Side chain swaps in a nanobody against Glutaredoxin-3

We start with a nanobody modelled against Glutaredoxin-3, or possibly one domain of it, from an unclassified Planctomycetota bacterium. All structures and binding outcomes here come from computation, not measurement. Numbering is sequential along each chain, with no antibody scheme applied.

The target: MKAEIYTWSYCPFCIRAKELLDQRGVAYDEHVMDGKDAELGEVKRKFDHGTVPIVLLDGEFIGGFSELQAVDRAGGLKD

The starting design: QVQLQESGGGLVQAGGSLRLSCAASGNISYFGNVGWYRQAPGKEREFVAAIDKDGNTLYADSVKGRFTISRDNAKNTVYLQMNSLKPEDTAVYYCASLDPEYWGQGTQVTVSS

A model of the two together, with the target as the first chain:
Amino acid sequence: MKAEIYTWSYCPFCIRAKELLDQRGVAYDEHVMDGKDAELGEVKRKFDHGTVPIVLLDGEFIGGFSELQAVDRAGGLKD
Amino acid sequence: QVQLQESGGGLVQAGGSLRLSCAASGNISYFGNVGWYRQAPGKEREFVAAIDKDGNTLYADSVKGRFTISRDNAKNTVYLQMNSLKPEDTAVYYCASLDPEYWGQGTQVTVSS
């Protein structure tokens, strides 16, 4: 599986989301949104999600860090 | 814009406790992911603790078990309960929103031996 994640560089929850993906061996593409406030605003409206990280698994929006953790607890993060 | 105001700092003896508050005003939609950071003289600013909208928390290893971050969404306020304080906890403590990044002015915490 492959993840896509929108992040802010100093956001601890973004750091933790990437660590979880690394621990599970899930490859991901990261979109660093520092300095791209307008673009990040459009992504937030697109997914109706007001905070980073914004996480997609195999192209499906799942939420932020807490939703990624829930997927992991259910055994859904498979390399 | 969100405006962040820290309070609750002060002078305390080692082993003591303080509770810091971070009150948000203005555009509270930016008060989602909130963190506490600290900077001691001559050192880089370091992460202390963070809390998200759902109440999930993260802590730096140096403060785990001693500090507790919490939030009161009705008051748009985040708290940092600091127990078992040590002289090395002496720093200016900053509240920050983390998406987008806005900082408070800081509150001084001084822990004497």
């Amino acid at each position: 599986m492959k993840a896509e994640i929108y992040t802010w560089s100093y956001c601890p929850f973004c750091i933790r989301a990437k660590e979880l993906l690394d621990q599970r061996g899930v490859a991901y593409d990261e979109h660093v949104m520092d300095g791209k406030d307008a673009e990040l605003g459009e992504v937030k409206r697109k997914f109706d999600h007001g905070t980073v990280p914004i996480v997609l698994l195999d192209g499906e929006f799942i939420g932020g860090f807490s939703e990624l953790q829930a997927v992991d607890r259910a055994g859904g993060l498979k390399d | 814009q969100v405006q962040l105001q820290e309070s609750g700092g002060g002078l305390v003896q080692a082993g003591g406790s303080l509770r810091l508050s971070c009150a948000a005003s203005g555009n509270i939609s930016y008060f989602g992911n909130v963190g506490w950071y600290r900077q001691a003289p001559g050192k880089e600013r370091e992460f202390v603790a963070a809390i998200d909208k759902d109440g999930n928390t993260l802590y730096a290893d140096s403060v785990k078990g001693r500090f507790t971050i919490s939030r009161d969404n009705a008051k748009n306020t985040v708290y940092l309960q600091m127990n078992s304080l040590k002289p090395e906890d002496t720093a200016v403590y900053y509240c920050a929103s983390l998406d987008p990044e806005y900082w408070g002015q800081g509150t001084q915490v001084t822990v004497s031996s």

The binder gathers F47, A50, D52, L58 and L98 around the target's helical residues P12 and F13. Binder N33 and D99 hydrogen bond to the backbone of target V52, and D99 forms a salt bridge with target K44. Each new design is made from the best so far, which we call the working design.

The thing to know about our first swap, D52N, is that it leaves the predicted interaction about where it was. This CDR2 aspartate rests against target F13. Its neutral counterpart cannot be placed reliably, so contacts offer no explanation, and we keep D52.

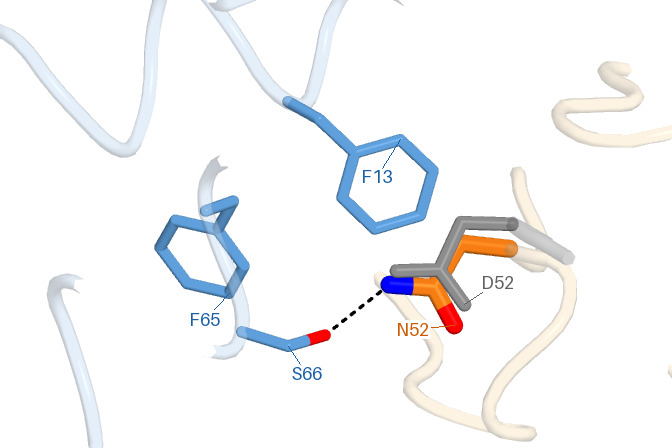
D52N near target F13, F65 and S66, with the old side chain gray, the new one orange and target residues blue. Each close-up shows one of several predicted models, with close polar atoms joined by dashes; the text counts only contacts that most of the models share.

Against the target, the design pairing N56L and L58I in CDR2 is predicted to perform on par with the working design. Position 56 goes from grazing target F13 and S66 to lying against F65, while isoleucine at 58 keeps leucine's partners, P12, F13 and R16. Binder Y59 adds a backbone hydrogen bond to R16, but neither swap is kept.

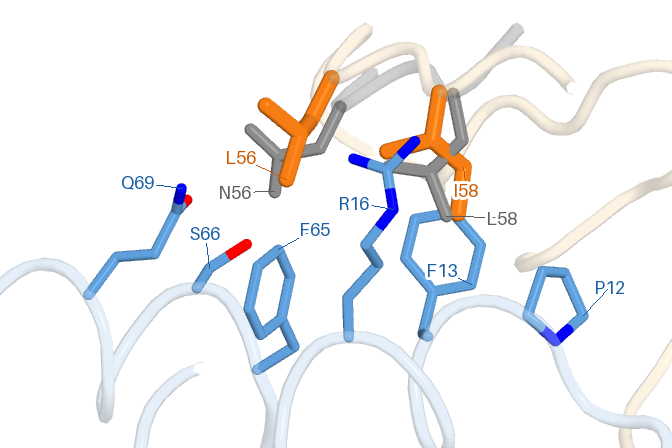
N56L and L58I with target P12, F13, R16, F65, S66 and Q69.

Now E101K, in CDR3, versus the working design: stronger, by prediction. The glutamate only brushes target W8, whereas the lysine lies against Y10. The binder's hydrogen bond to Y10 passes from Y37 to the backbone of L98. Lysine's long chain may suit the aromatic ring, and we carry K101 forward.

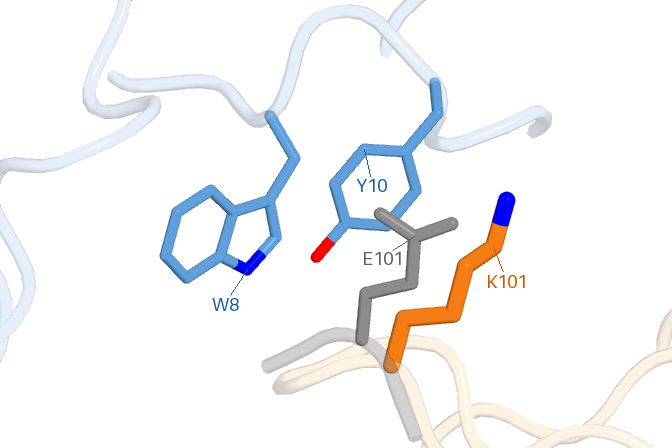
E101K beside target W8 and Y10.

In the calculations, N33D appears to compromise binding severely. This CDR1 asparagine touches target F13 and T51 and hydrogen bonds to the V52 backbone; with aspartate, no dependable placement emerges. Aspartate has nearly the same shape, so the likely trouble is its charge or the missing amide donor. N33 stays.

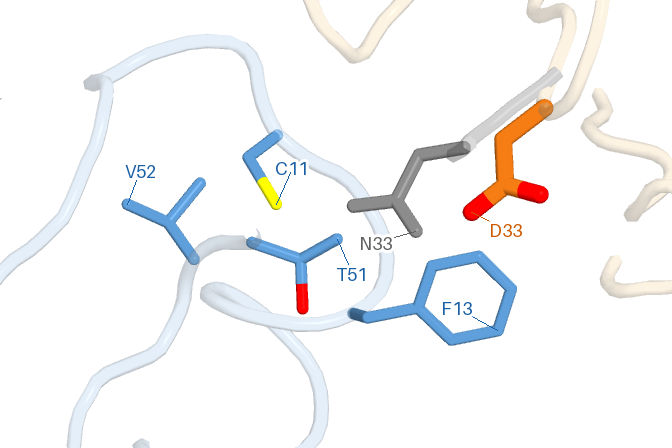
N33D among target C11, F13, T51 and V52.

Following D99S, the binder is expected to bind much more weakly. The CDR3 aspartate pairs with target K44 and hydrogen bonds to W8 and the V52 backbone. Serine, whose position is left uncertain, is short and uncharged and could not supply that salt bridge. We keep D99.

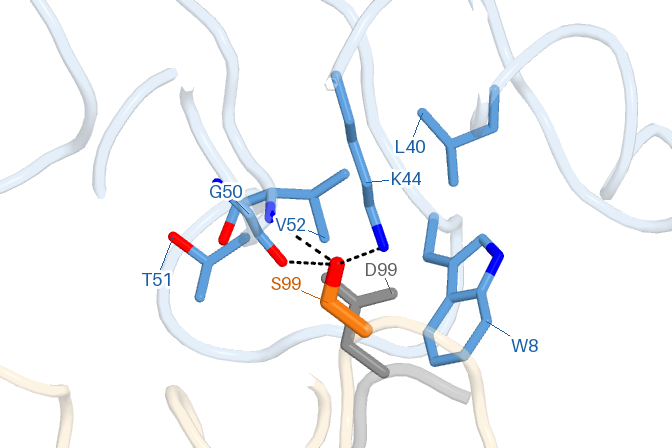
D99S with target W8, L40, K44, T51 and V52.

The thing to know about P100G is that it greatly strengthens the predicted interaction. Proline skims target Y10 and glycine skims W8, but the whole binder shifts. Its Y37 settles against W8 and regains the Y10 backbone bond, and its D52 bonds to target S66, while L98 loses its Y10 bond and D99 leaves W8. Glycine's flexibility and tiny size plausibly let CDR3 seat better. G100 joins the working design.

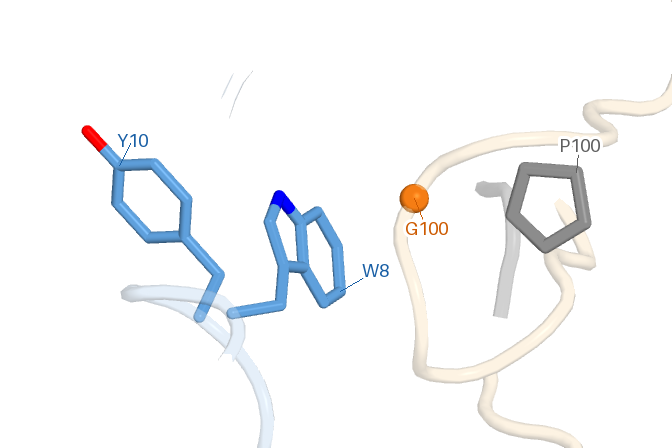
P100G next to target W8 and Y10.

The design with G32R, in CDR1, is predicted to perform far worse than the working design. Glycine lightly touches target T51, and arginine finds no lasting partner, although binder N56 gains contact with F13. Contacts explain little here; perhaps the loop needs glycine's backbone freedom. G32 stays.

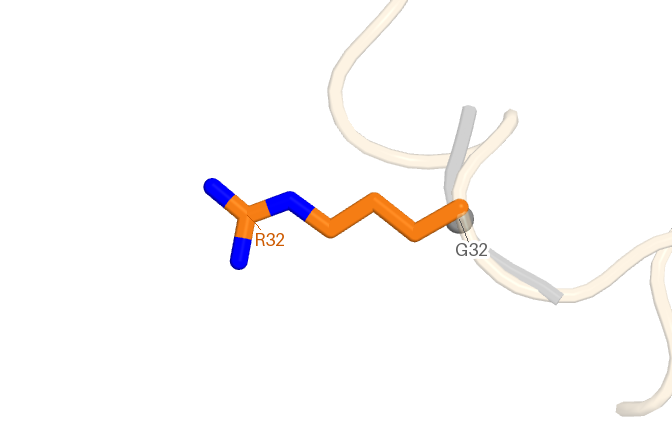
G32R, with the old binder laid onto the new pose and no target residue near enough to draw.

Next, K101H versus the working design: much weaker in the prediction. By now the lysine lies against target D37, and the histidine has no trustworthy placement. Being shorter and mostly neutral, it probably makes a poorer neighbor for an acid. We keep the lysine.

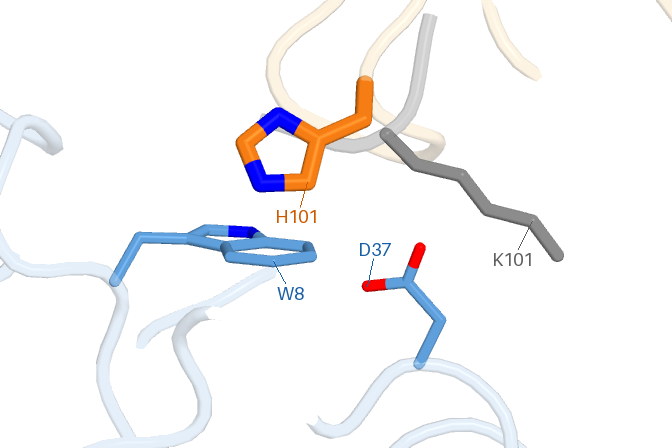
K101H near target W8 and D37.

In the modelling, I51L together with D99S appears to compromise binding badly. CDR2 position 51 loses its faint touch on target F13, and position 99 trades the K44 salt bridge for contact with W8. The binder moves, and its N33 lets go of target T51 and V52. D99S has already done harm alone, so I51L cannot be judged separately. Both are dropped.

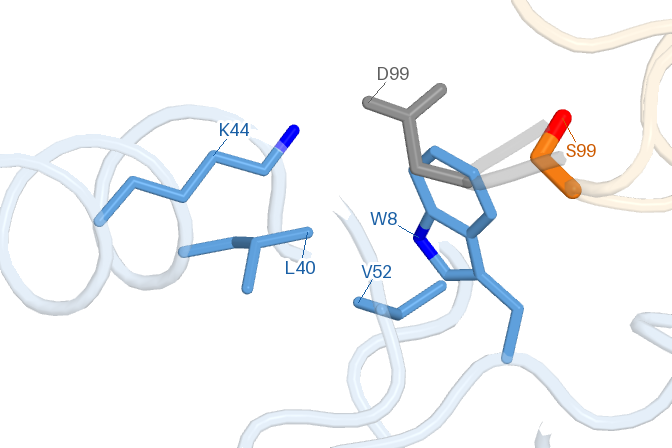
D99S with target W8, L40, K44 and V52.

Following D54Q, the binder is expected to bind about as strongly as before. This CDR2 aspartate sits near a like charge, target E67. Glutamine removes that repulsion but barely reaches S66 and E67, which suggests the repulsion costs little. D54 remains.

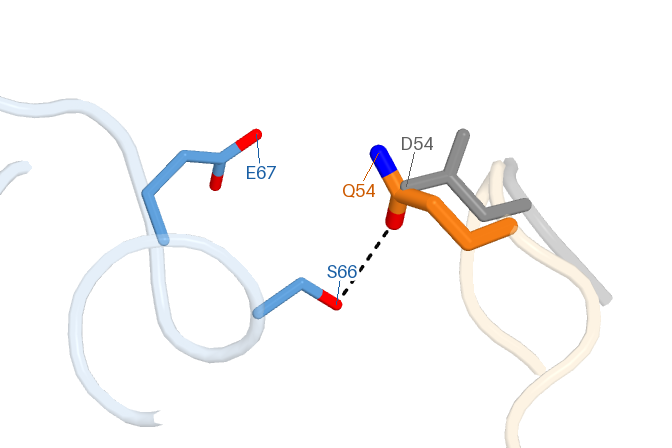
D54Q beside target S66 and E67.

The thing to know about T57M with L58E is that the pair strengthens the predicted interaction. Methionine just reaches target F13, where threonine had no steady contact. Glutamate keeps leucine's contacts with P12, F13 and R16 and adds a salt bridge to R16. Binder K53 also pairs with target E67, though D52 loses its S66 bond. The R16 bridge is a tempting explanation, but neither swap is isolated. Both go forward.

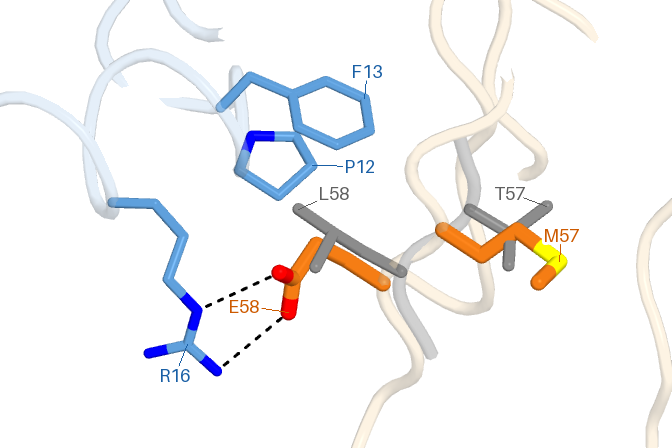
T57M and L58E with target P12, F13 and R16.

Against the target, the design combining D54Y and L98W is predicted to fall far below the working design. Binder D54 now hydrogen bonds to target S66, and L98, in CDR3, nestles against C11, P12 and F13. Neither replacement can be located with confidence. The rings may be too bulky, but either could be responsible, and we keep neither.

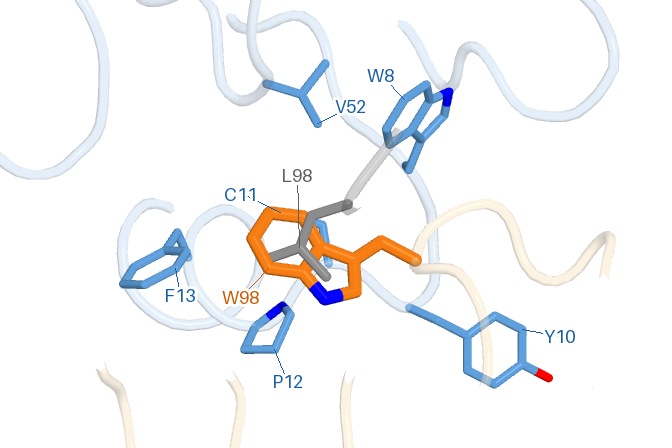
L98W among target W8, Y10, C11, P12, F13 and V52.

Then D52Y with D99V, versus the working design: far weaker, as computed. The original aspartates meet target F13 and K44 respectively, and the model leaves both replacements unsettled. Valine cannot form the K44 salt bridge, which may be explanation enough; the tyrosine's share is unknown. Both aspartates stay.

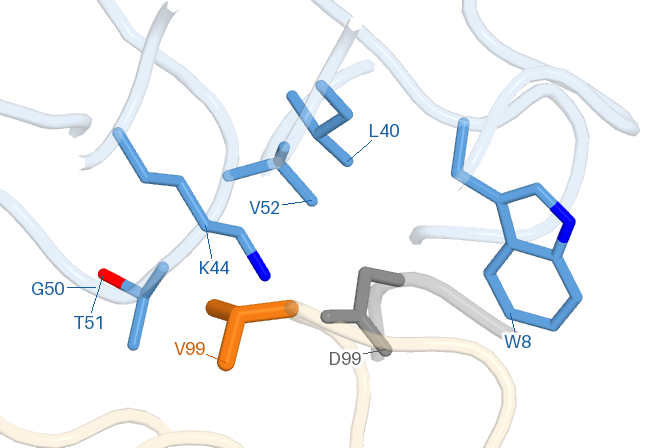
D99V with target W8, L40, K44 and V52, the variant laid onto the earlier design's pose.

By calculation, L98Y with K101N appears to cut binding sharply. The pair replaces the leucine against target C11, P12 and F13 and the lysine beside D37, and no reliable arrangement results. Added bulk, lost charge or both could be the cause, and the working design is unchanged.

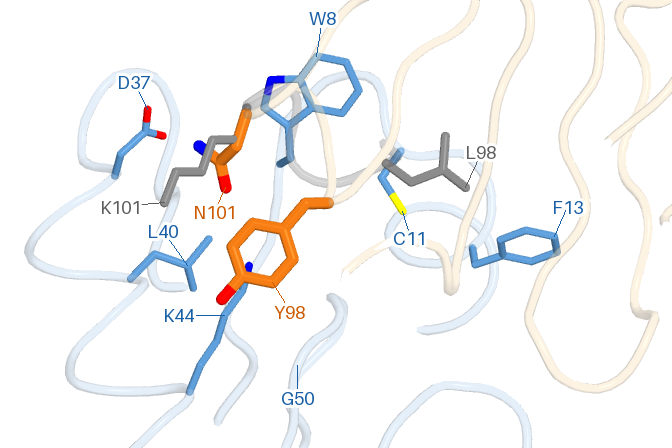
L98Y and K101N with target W8, C11, F13, D37 and K44, the variant laid onto the earlier design's pose.

Following D99N, we expect much weaker binding. Asparagine rests on target W8 in place of the salt bridge to K44. The binder shifts, losing the bond from its N33 to target V52 and the pairing of its K53 with E67. Since asparagine nearly matches aspartate in shape, charge looks like the essential feature. D99 stays.

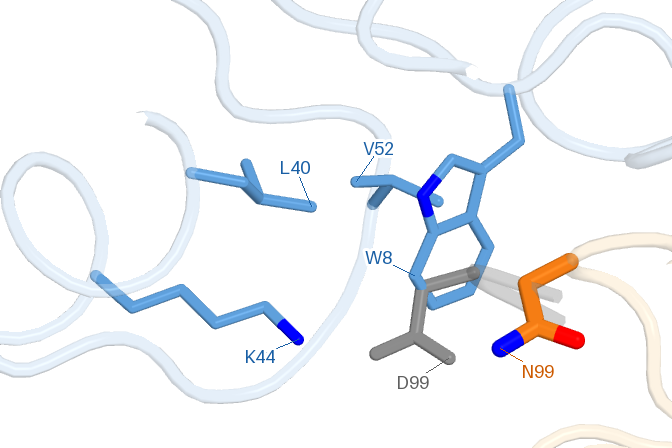
D99N with target W8, L40, K44 and V52.

The thing to know about E58L with G100Y is that the pair greatly weakens the predicted interaction. Leucine keeps the contacts with target P12, F13 and R16 but gives up the salt bridge, and tyrosine only grazes K44. Binder Y37 also comes off target W8. We cannot divide the blame, and both swaps are discarded.

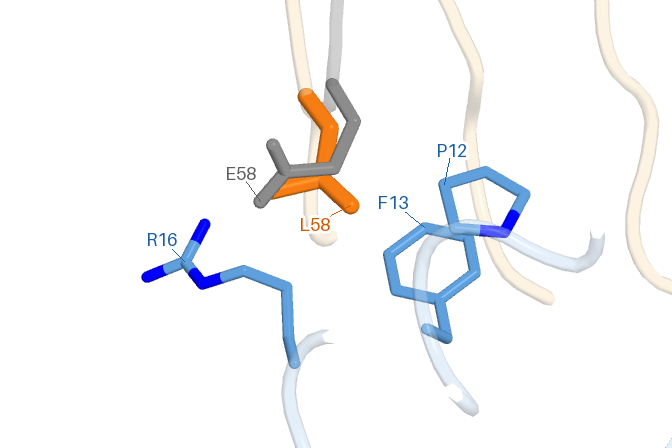
E58L against target P12, F13 and R16.

The design carrying S97N and D99R in CDR3 is predicted to do far worse than the working design. Serine only brushes target W8, while aspartate holds K44, and neither new residue takes a dependable position. Arginine would plausibly repel K44, though the effect of S97N is not separated out. We keep neither.

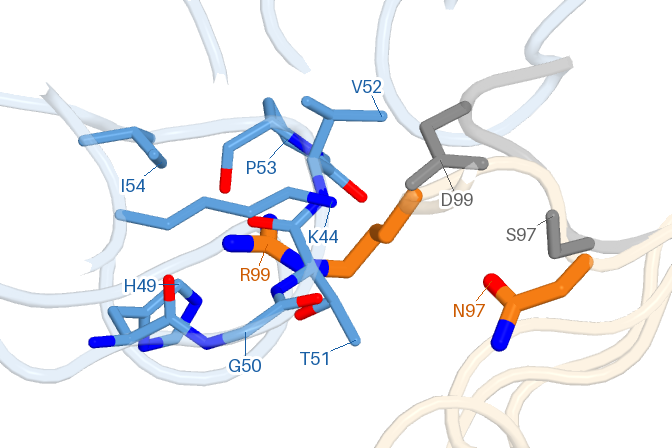
S97N and D99R with target K44, H49, T51 and V52, the variant laid onto the earlier design's pose.

And G100V versus the working design: much weaker in the model. Glycine hardly touches target W8, and with valine the placement becomes uncertain. Like proline, valine adds bulk and restricts the backbone, which suggests this position needs room or flexibility. G100 stays.

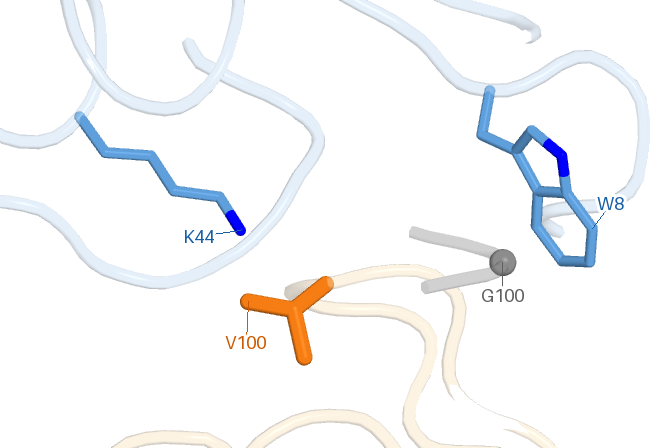
G100V near target W8 and K44.

The best design overall therefore carries T57M, L58E, P100G and E101K. It is predicted to bind far better than the starting design, with a confidently modelled interface.

Its sequence: QVQLQESGGGLVQAGGSLRLSCAASGNISYFGNVGWYRQAPGKEREFVAAIDKDGNMEYADSVKGRFTISRDNAKNTVYLQMNSLKPEDTAVYYCASLDGKYWGQGTQVTVSS

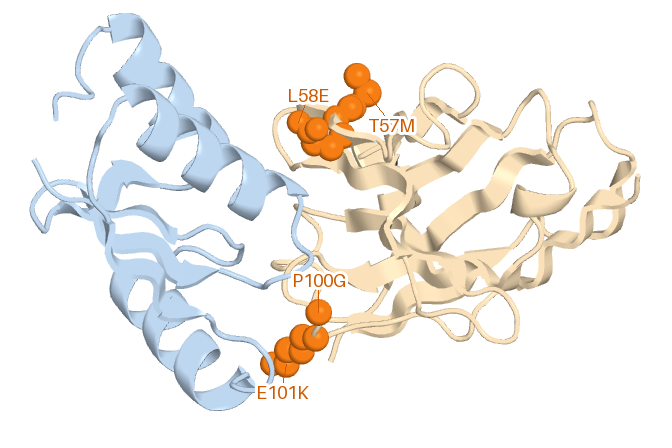
The whole final complex, with the target pale blue, the binder pale orange and side chains that differ from the start as orange spheres.

So what does this target want? The predictions favor covering its P12 and F13 with binder F47, A50 and L98, and its W8 with Y37 and W103. Around that largely hydrophobic center they favor complementary charges: aspartate at binder position 99 for target K44, lysine at 101 beside D37, and glutamate at 58 for R16, although that glutamate's benefit is seen only alongside M57. They also favor asparagine at 33, bonded to the target's V52 backbone, and glycine at 32 and 100.

They argue against removing the charge at 99 or 101, putting an acid at 33, or giving up either glycine. Aromatic rings at 98 look risky too, though they appear only in paired swaps. Modest changes at binder positions 52, 54 and 56 seem tolerated, with no predicted gain.